Antibody substitutions against a Runella sorting domain

The starting design was an antibody Fv whose two chains sat across several strands of a secretion system C-terminal sorting domain-containing protein from an unclassified Runella.

Target: MTDNGLFATVLPNPVTNMLRLKIQDSKGQVVQTVLTDASGRQVMGRKFVPETNTHQEEFGVSELPTGMYFLKVTTADQQATLKVVKVQ

Starting design: VH: EVQLQQSGAELVRPGALVKLSCKASGFTFTNYPLHWVKQRPEQGLEWIGWIILGRRQTIYDPRFRGKASITADTSSNTAYLQLSSLTSEDAAVYYCATFGFFDGHDFDYWGQGTTLTVSA VL: DIQMTQSPSSLFASLGGKVTITCKASQDTNNDLAWFQHKPGKGPRLLIHYASNLLPGIPSRFSGSGSGRDYSFSISNLEPEDIATYYCLQDIIYDTFGGGTKLEIK

Co-folded model of the target and the binder:
């Protein structure tokens, strides 16, 4: 398994209210997302199946405390971990 | 208050087809997996698959492909499990459930179970 | 597809004691591992998600730990209400239950 087929990015970063995850080349695959805080505790999660090879998901994060978070994005073949900085 | 209400017990013959239902109330599960789980006394719990109702997205355990078909009706907030070509191995209690941690919330909701009996 | 090996298949324990149940995955599950309690005549009950996170209302005498392929679940200060069958579930892409552990208390 390699990360070469999975492309995941988040915007804006730093974020205040709404985090947009863009996922590439994952049409028809289950995508699991897990957001953890700095202590490794899960604070958000979602599963979905992209219908196209360019897909976006939006996560409301306004209620999360300020700090550093890690968004883990996992498919059957690949995974990525994205650093997310919550401000305000 | 969240409730998952399943359809009543079924007695069917081998080779037949059956469709079980699971109606959610007090909860909009448009973006969360609703699972189907098979329970047999000797084999424990087996995961069949899930559906995300509002997205009409389904995923199956490979062992249940060709046996199970999961569908939904968003207007009635109801999921369905269809089982085809029934054999004695399909006799079980079937649960629908929403569980896990999604969008910052804990889920642990189970239907009451539907007993399926397959007899000649 | 991920296979889960849960051990032991059955346990006998004393009130007030401690038991530990293990699950080993065929590949890394990235802490997406849950523990369920299942009593006869009732649906399963989720106790722990993400390897170690207790659900609200679950007593602290229940605990989970582990990472990668190896996960453990423990109950301390055993009470009669803990008589049940316990299952791990990996919850990444396809969900897979472990074979279950039947706990009896003497």
């Amino acid at each position: 398994m390699t990360d070469n087929g999975l492309f995941a990015t988040v915007l804006p970063n730093p974020v205040t209210n709404m985090l947009r995850l863009k996922i590439q080349d994952s049409k028809g695959q289950v995508v699991q997302t897990v957001l953890t805080d700095a202590s490794g505790r899960q604070v958000m999660g979602r599963k979905f199946v992209p219908e196209t090879n360019t897909h976006q998901e939006e996560f409301g994060v306004s209620e999360l405390p300020t700090g550093m978070y890690f968004l883990k994005v996992t498919t059957a073949d690949q995974q990525a971990t994205l650093k997310v900085v919550k401000v305000q | 208050e969240v409730q998952l209400q399943q359809s009543g017990a079924e007695l069917v013959r081998p080779g037949a087809l059956v469709k079980l239902s699971c109606k959610a109330s007090g909860f909009t599960f448009t973006n969360y997996p609703l699972h189907w789980v098979k329970q047999r006394p000797e084999q424990g719990l087996e995961w069949i698959g899930w559906i995300i109702l509002g997205r009409r997205q389904t995923i199956y355990d490979p062992r249940f492909r060709g046996k199970a078909s999961i569908t939904a009706d968003t207007s009635s907030n109801t999921a369905y499990l269809q089982l085809s070509s029934l054999t004695s191995e399909d006799a079980a209690v079937y649960y629908c459930a929403t569980f896990g941690f999604f969008d910052g919330h804990d889920f642990d909701y189970w239907g009451q179970g539907t007993t399926l009996t397959v007899s000649a | 597809d991920i296979q889960m090996t849960q051990s032991p298949s059955s346990l006998f324990a004393s009130l007030g004691g401690k038991v530990t149940i293990t699950c080993k995955a065929s590949q890394d599950t990235n802490n997406d591992l849950a523990w369920f309690q299942h009593k006869p005549g009732k649906g399963p009950r989720l106790l722990i998600h993400y390897a170690s996170n207790l659900l609200p209302g679950i007593p602290s005498r229940f605990s989970g730990s582990g990472s990668g392929r190896d996960y453990s679940f423990s109950i301390s200060n055993l009470e009669p209400e803990d008589i049940a069958t316990y299952y791990c579930l990996q919850d990444i892409i396809y969900d897979t239950f472990g074979g279950g552990t039947k706990l009896e208390i003497k």

Residues are numbered sequentially along each chain, not by an antibody scheme. The heavy chain lay along target Q42 to V49 and reached E57, while the light chain covered target V30 to T36. The two met at target K47. All structures and binding outcomes here were predicted by computation, and none was measured. Each mutant was compared with its parent, the best design up to that point.

1. Light-chain N30→D + I93→L raised predicted affinity. D30 traded a hydrogen bond to target Q79 for a salt bridge with K72. L93 kept isoleucine's contacts with target V30 and T75, added T74, and made backbone hydrogen bonds to Q32 and K47. Either the charge pairing or the reshaped side chain could have helped, and both were carried forward.

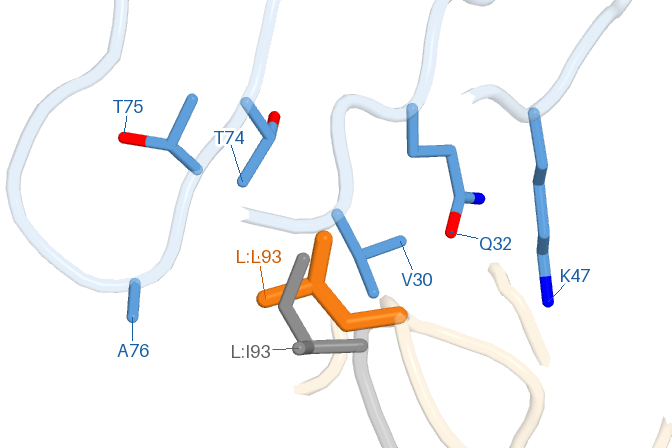
Light-chain I93→L near target V30, Q32, K47, T74 and T75, with the old side chain gray, the new one orange and target residues blue. Only one of the repeated predictions is pictured each time, with dashes for its possible hydrogen bonds; the text goes by what most predictions agree on, which may be fewer bonds.

2. With heavy-chain D103→R + light-chain Y50→H, predicted affinity fell sharply, and the complex could not be modelled reliably. D103 had paired with target R46, while Y50 had rested against target V34, T36 and Q42. Facing arginine with arginine could have been costly, as could shrinking the aromatic ring. The parent stayed.

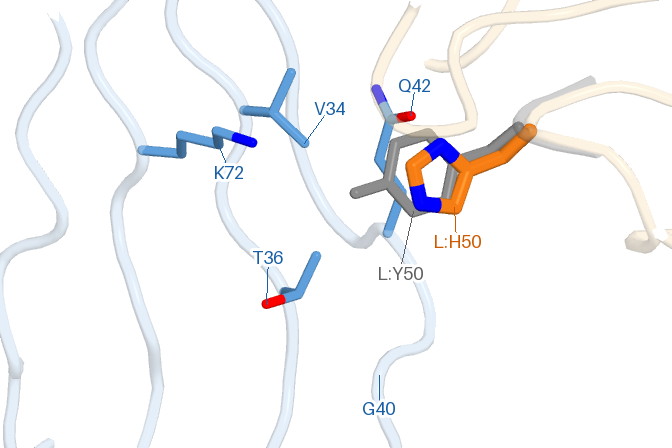
Light-chain Y50→H among target V34, T36 and Q42.

3. Heavy-chain R55→Y lowered predicted affinity and was dropped. The arginine in CDR-H2 had formed a salt bridge with target E57, despite lying near the positive R46. Tyrosine leaned on target F48 and V49 instead, and heavy-chain Q57 lost its hydrogen bond to the V49 backbone. The new packing apparently did not repay those polar losses.

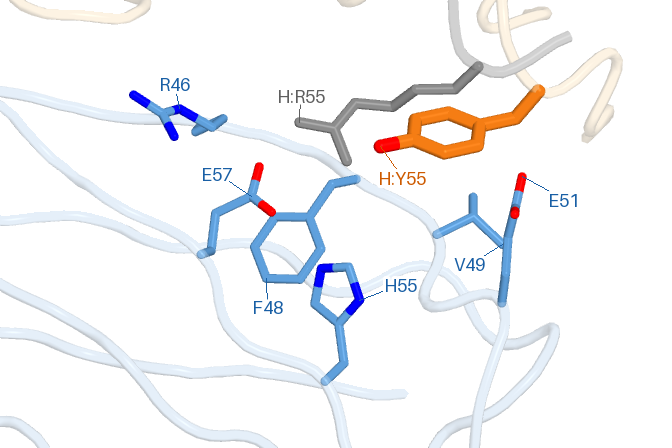
Heavy-chain R55→Y near target R46, F48, V49 and E57.

4. Light-chain Y94→F left predicted affinity about level. Tyrosine had only grazed target K47, and phenylalanine settled against V30. The hydroxyl seemed dispensable, but removing it brought no advantage, so Y94 remained.

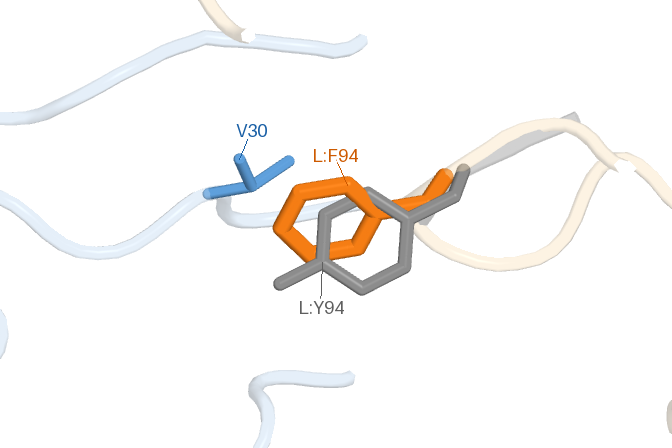
Light-chain Y94→F beside target V30.

5. Predicted affinity rose with heavy-chain G104→Y + light-chain I92→L. Glycine in CDR-H3 had scarcely reached the target, whereas tyrosine lay against M44, G60 and L64 and hydrogen-bonded to the G60 backbone. Light-chain position 92 touched target T74 before and after. Covering a hydrophobic patch was a plausible source of the gain, though neither substitution was tested alone. This mutant became the parent.

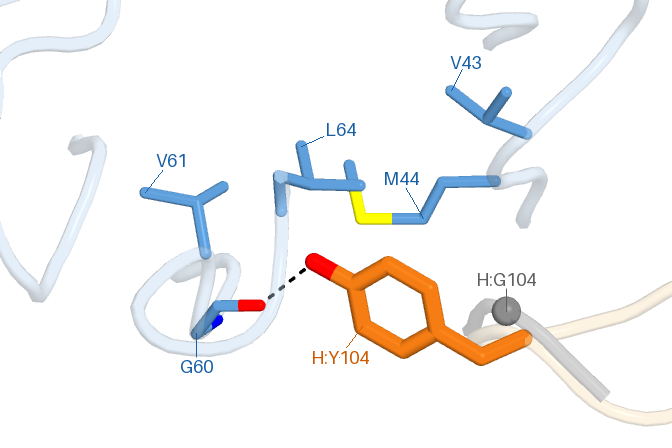
Heavy-chain G104→Y near target M44, G60 and L64.

6. Heavy-chain I59→K made little difference to predicted affinity and was not kept. Both side chains touched target V30, lysine presumably using its hydrocarbon stem in place of isoleucine's branches.

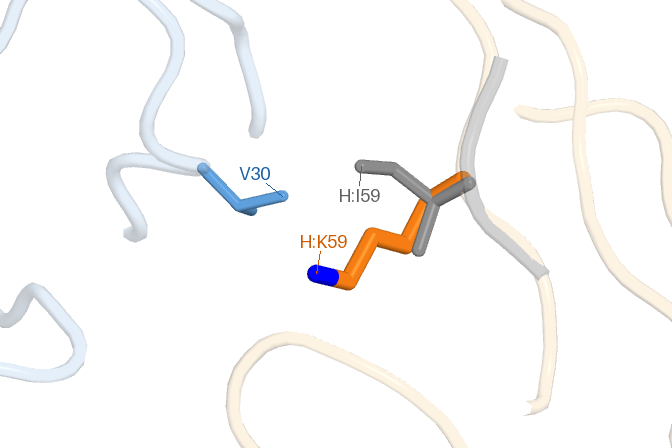
Heavy-chain I59→K beside target V30.

7. For heavy-chain Q57→P + light-chain Y94→V, predicted affinity fell. Proline still touched target V49 but could not donate a hydrogen bond to its backbone, and the nearby salt bridge from heavy-chain R55 to target E57 disappeared. Valine lost the tyrosine's hold on target V30. Either loss might have outweighed the contacts gained elsewhere, and the pair was discarded.

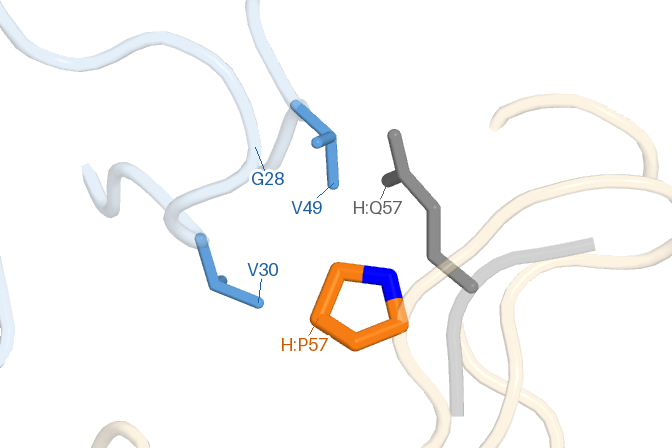
Heavy-chain Q57→P near target V30 and V49, with the old binder laid onto the new pose.

8. Light-chain D30→Y held predicted affinity roughly steady. The salt bridge with target K72 gave way to ring packing on T74 and Q79, suggesting that this CDR-L1 position could use either kind of contact. The parent kept its aspartate.

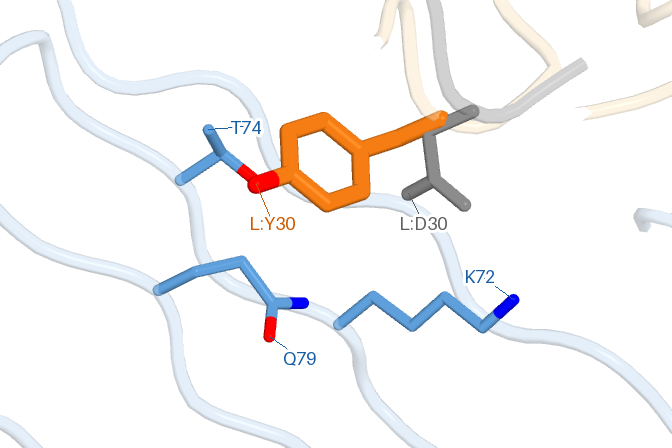
Light-chain D30→Y near target K72, T74 and Q79.

9. A large fall in predicted affinity followed light-chain Y50→T + L92→I. Tyrosine in CDR-L2 had spanned target V34, T36 and Q42, but threonine only brushed Q42. Position 92 also lost its contact with target T74. Because earlier parents had carried I92, the missing ring was the likelier cause. Neither substitution was kept.

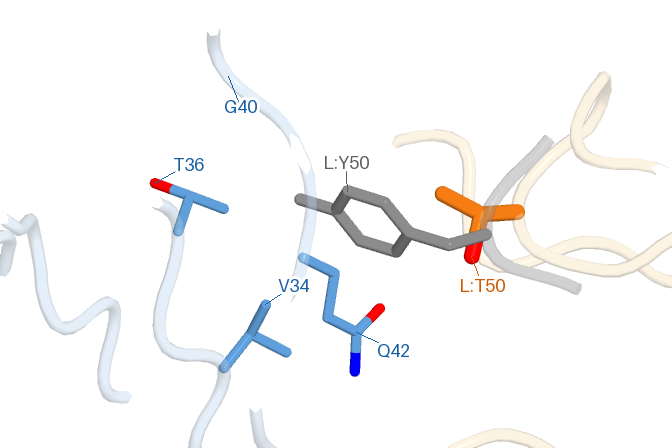
Light-chain Y50→T among target V34, T36 and Q42.

10. Heavy-chain I52→M + Y104→T produced no clear change in predicted affinity, and the parent stood. Position 52 remained at the fringe of the contact, near target K47. Threonine still touched target M44 but gave up G60 and L64. This hinted that reaching M44 might be enough at position 104, although methionine could have masked a loss.

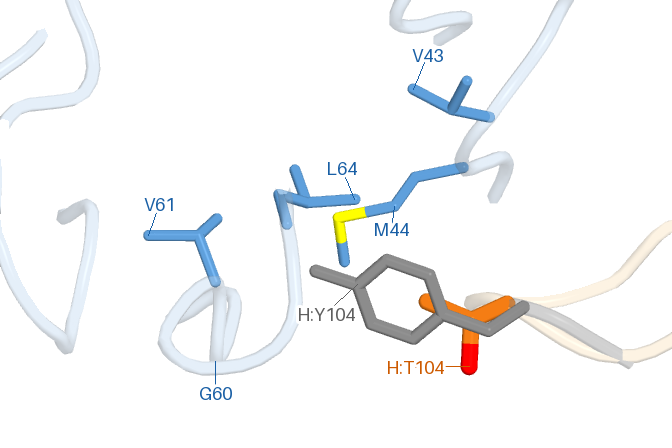
Heavy-chain Y104→T near target M44, G60 and L64.

11. Heavy-chain P33→L increased predicted affinity and was adopted. Like proline, leucine in CDR-H1 lay against target K47, whose long stem offers a nonpolar surface. Around it, heavy-chain N31, W50 and I52 gained packing on target R46, K47 and F48, respectively. Leucine therefore seemed to help by seating the neighbouring residues more closely.

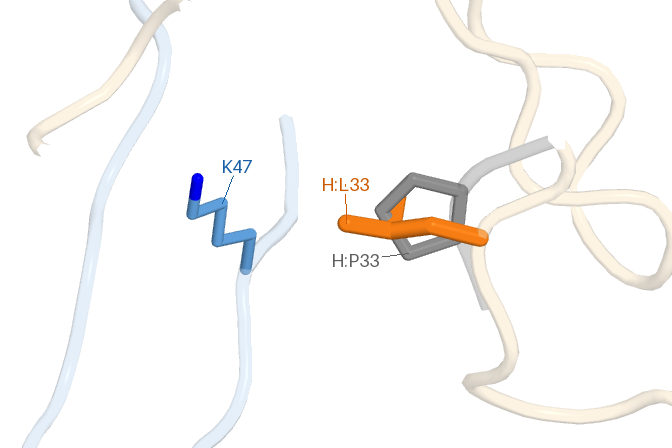
Heavy-chain P33→L beside target K47.

12. Predicted affinity barely moved with heavy-chain D103→K + light-chain D32→Q. Lysine lost both the salt bridge to target R46 and the backbone hydrogen bond to G45. The new glutamine kept a hydrogen bond to target Q32 and added packing against it. Either D103 mattered less than its contacts suggested or the glutamine compensated. The parent was retained.

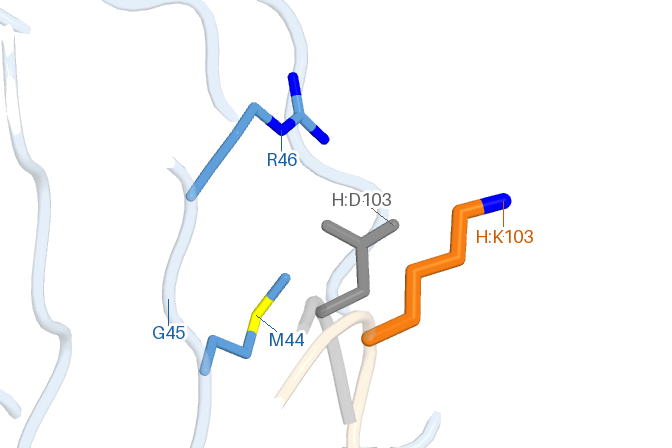
Heavy-chain D103→K near target M44, G45 and R46.

13. Light-chain D30→S + D95→E also left predicted affinity near the parent's and was set aside. Serine gave up the salt bridge with target K72 but made a backbone hydrogen bond there, while light-chain D32 took over the charge pairing. Glutamate preserved the salt bridge with target K47, so either acid appeared to serve at position 95.

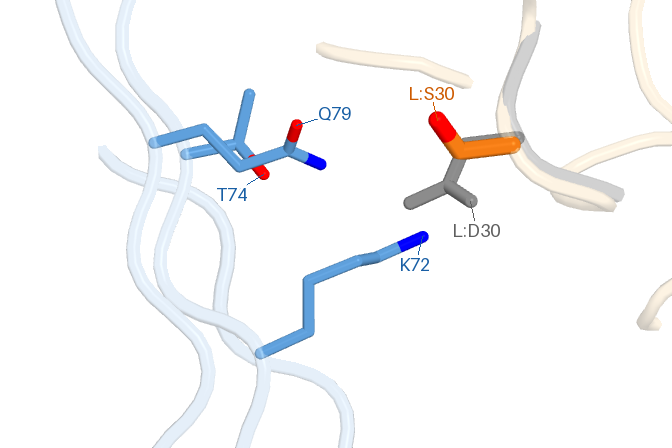
Light-chain D30→S near target K72, T74 and Q79.

14. Heavy-chain I59→Y + light-chain L93→W reduced predicted affinity. Tyrosine touched target V30 as isoleucine had. Tryptophan added packing on target T74 but lost the backbone hydrogen bond to Q32, and light-chain Y94 slipped off V30. Two bulky rings may have crowded that valine, and both were rejected.

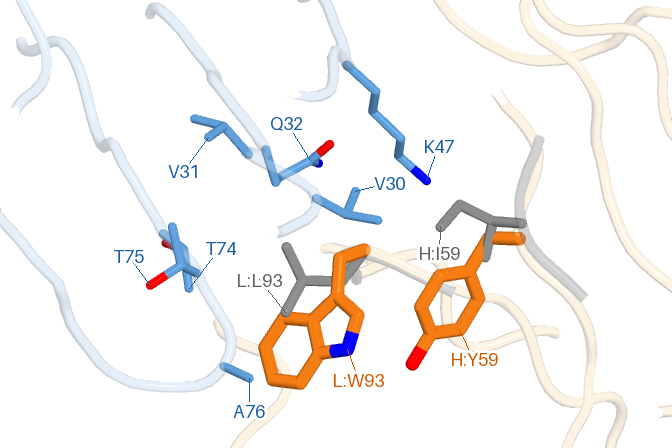
Light-chain L93→W + heavy-chain I59→Y around target V30, Q32, T74, T75 and A76.

15. Predicted affinity dropped steeply for heavy-chain I52→W + light-chain D30→W, which had no dependable modelled pose. I52 had rested on target F48, and D30 had engaged target K72 and Q79. Position 30 had already tolerated tyrosine, so crowding at position 52 was a reasonable but unconfirmed explanation. The parent stayed.

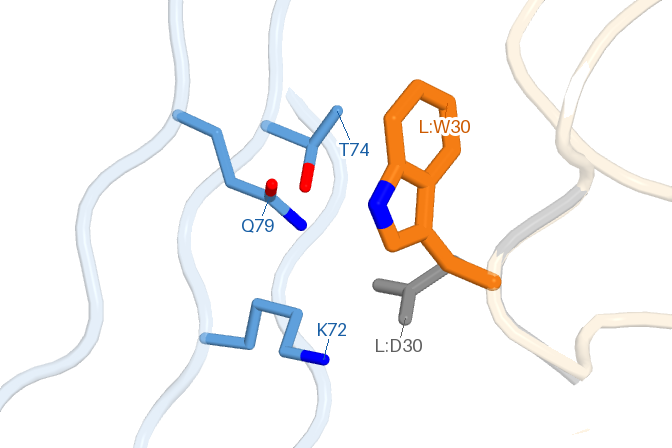
Light-chain D30→W near target K72, T74 and Q79, with the mutant laid onto the parent's pose.

16. Heavy-chain F102→L was essentially neutral for predicted affinity. Phenylalanine had hardly touched target G45. Leucine reached R46, but heavy-chain R55 lost contact with target F48 and light-chain D30 lost its hydrogen bond to target Q79. These small shifts may have cancelled, and F102 remained.

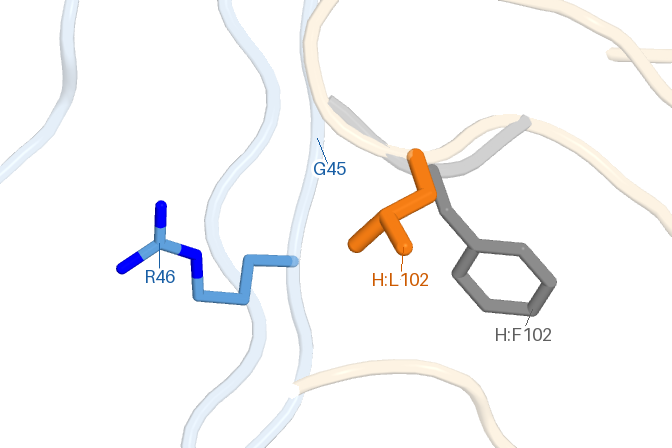
Heavy-chain F102→L near target G45 and R46.

17. With heavy-chain F101→L + light-chain D32→Q, predicted affinity rose. Leucine covered the same target residues as phenylalanine: Q42, V43 and M44. Glutamine again packed and hydrogen-bonded against target Q32. Light-chain D91 and L93 gained backbone hydrogen bonds to target Q32 and K47, respectively, although D91 lost its salt bridge with K47. Those light-chain shifts had also appeared in mutant 12 without a net gain, so the credit could not be assigned. Both substitutions entered the parent.

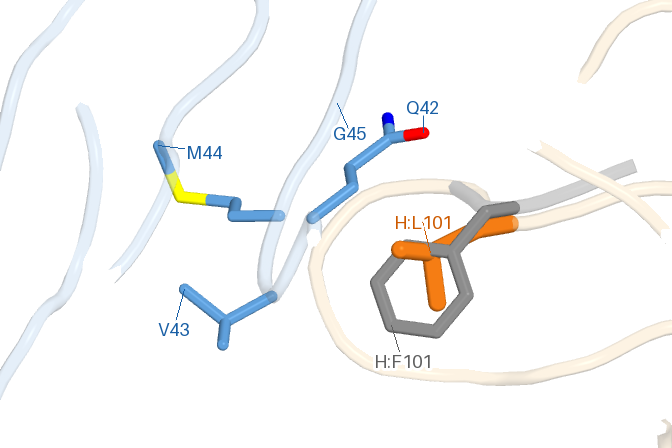
Heavy-chain F101→L against target Q42, V43 and M44.

18. Heavy-chain I59→T + Y104→F left predicted affinity much as it was, and neither was kept. Threonine all but withdrew from target V30. Phenylalanine lost the hydrogen bond to target G60 but covered M44, V61 and L64, suggesting that nonpolar packing sufficed there.

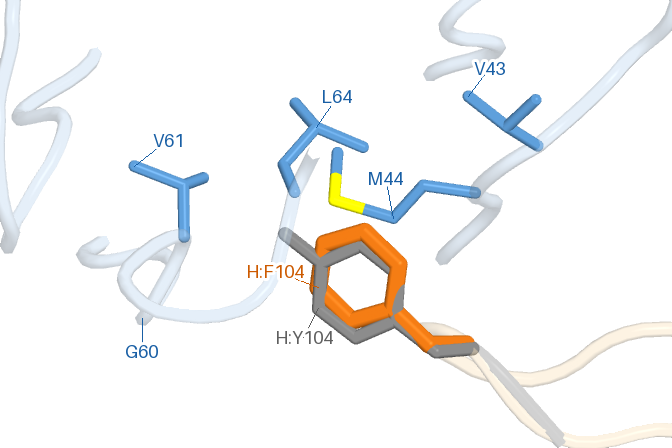
Heavy-chain Y104→F near target M44, G60, V61 and L64.

The best design overall was mutant 17, with a confidently modelled interface and predicted affinity far above the start. It carried heavy-chain P33→L + F101→L + G104→Y and light-chain N30→D + D32→Q + I92→L + I93→L.

Final design: VH: EVQLQQSGAELVRPGALVKLSCKASGFTFTNYLLHWVKQRPEQGLEWIGWIILGRRQTIYDPRFRGKASITADTSSNTAYLQLSSLTSEDAAVYYCATFGLFDYHDFDYWGQGTTLTVSA VL: DIQMTQSPSSLFASLGGKVTITCKASQDTDNQLAWFQHKPGKGPRLLIHYASNLLPGIPSRFSGSGSGRDYSFSISNLEPEDIATYYCLQDLLYDTFGGGTKLEIK

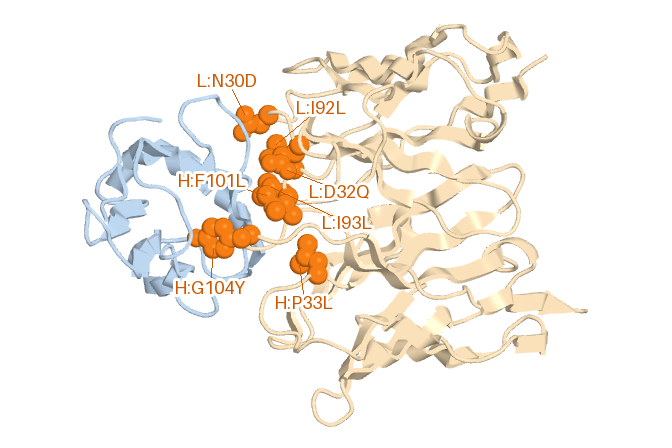
The final complex, with the target pale blue, the binder pale orange and side chains that differ from the start shown as orange spheres.

The predictions favored a binder that surrounded target K47, with leucine at heavy-chain 33 and tryptophan at heavy-chain 50 against it and an acid at light-chain 95 for its charge. They favored a tyrosine at light-chain 50 across target V34, T36 and Q42, and heavy-chain R55 and Q57 to engage target E57 and the V49 backbone. Near target M44, they favored leucine at heavy-chain 101 and a side chain at 104, where tyrosine, phenylalanine and threonine all served. Light-chain Q32 and L93 supplied packing and hydrogen bonds around target Q32. Several of these preferences rested on paired substitutions.

Light-chain 30 and heavy-chain 59 accepted varied chemistry. The predictions argued against shrinking light-chain Y50, removing the polar contacts of CDR-H2, or pairing large aromatic substitutions around target V30 or at heavy-chain 52 and light-chain 30.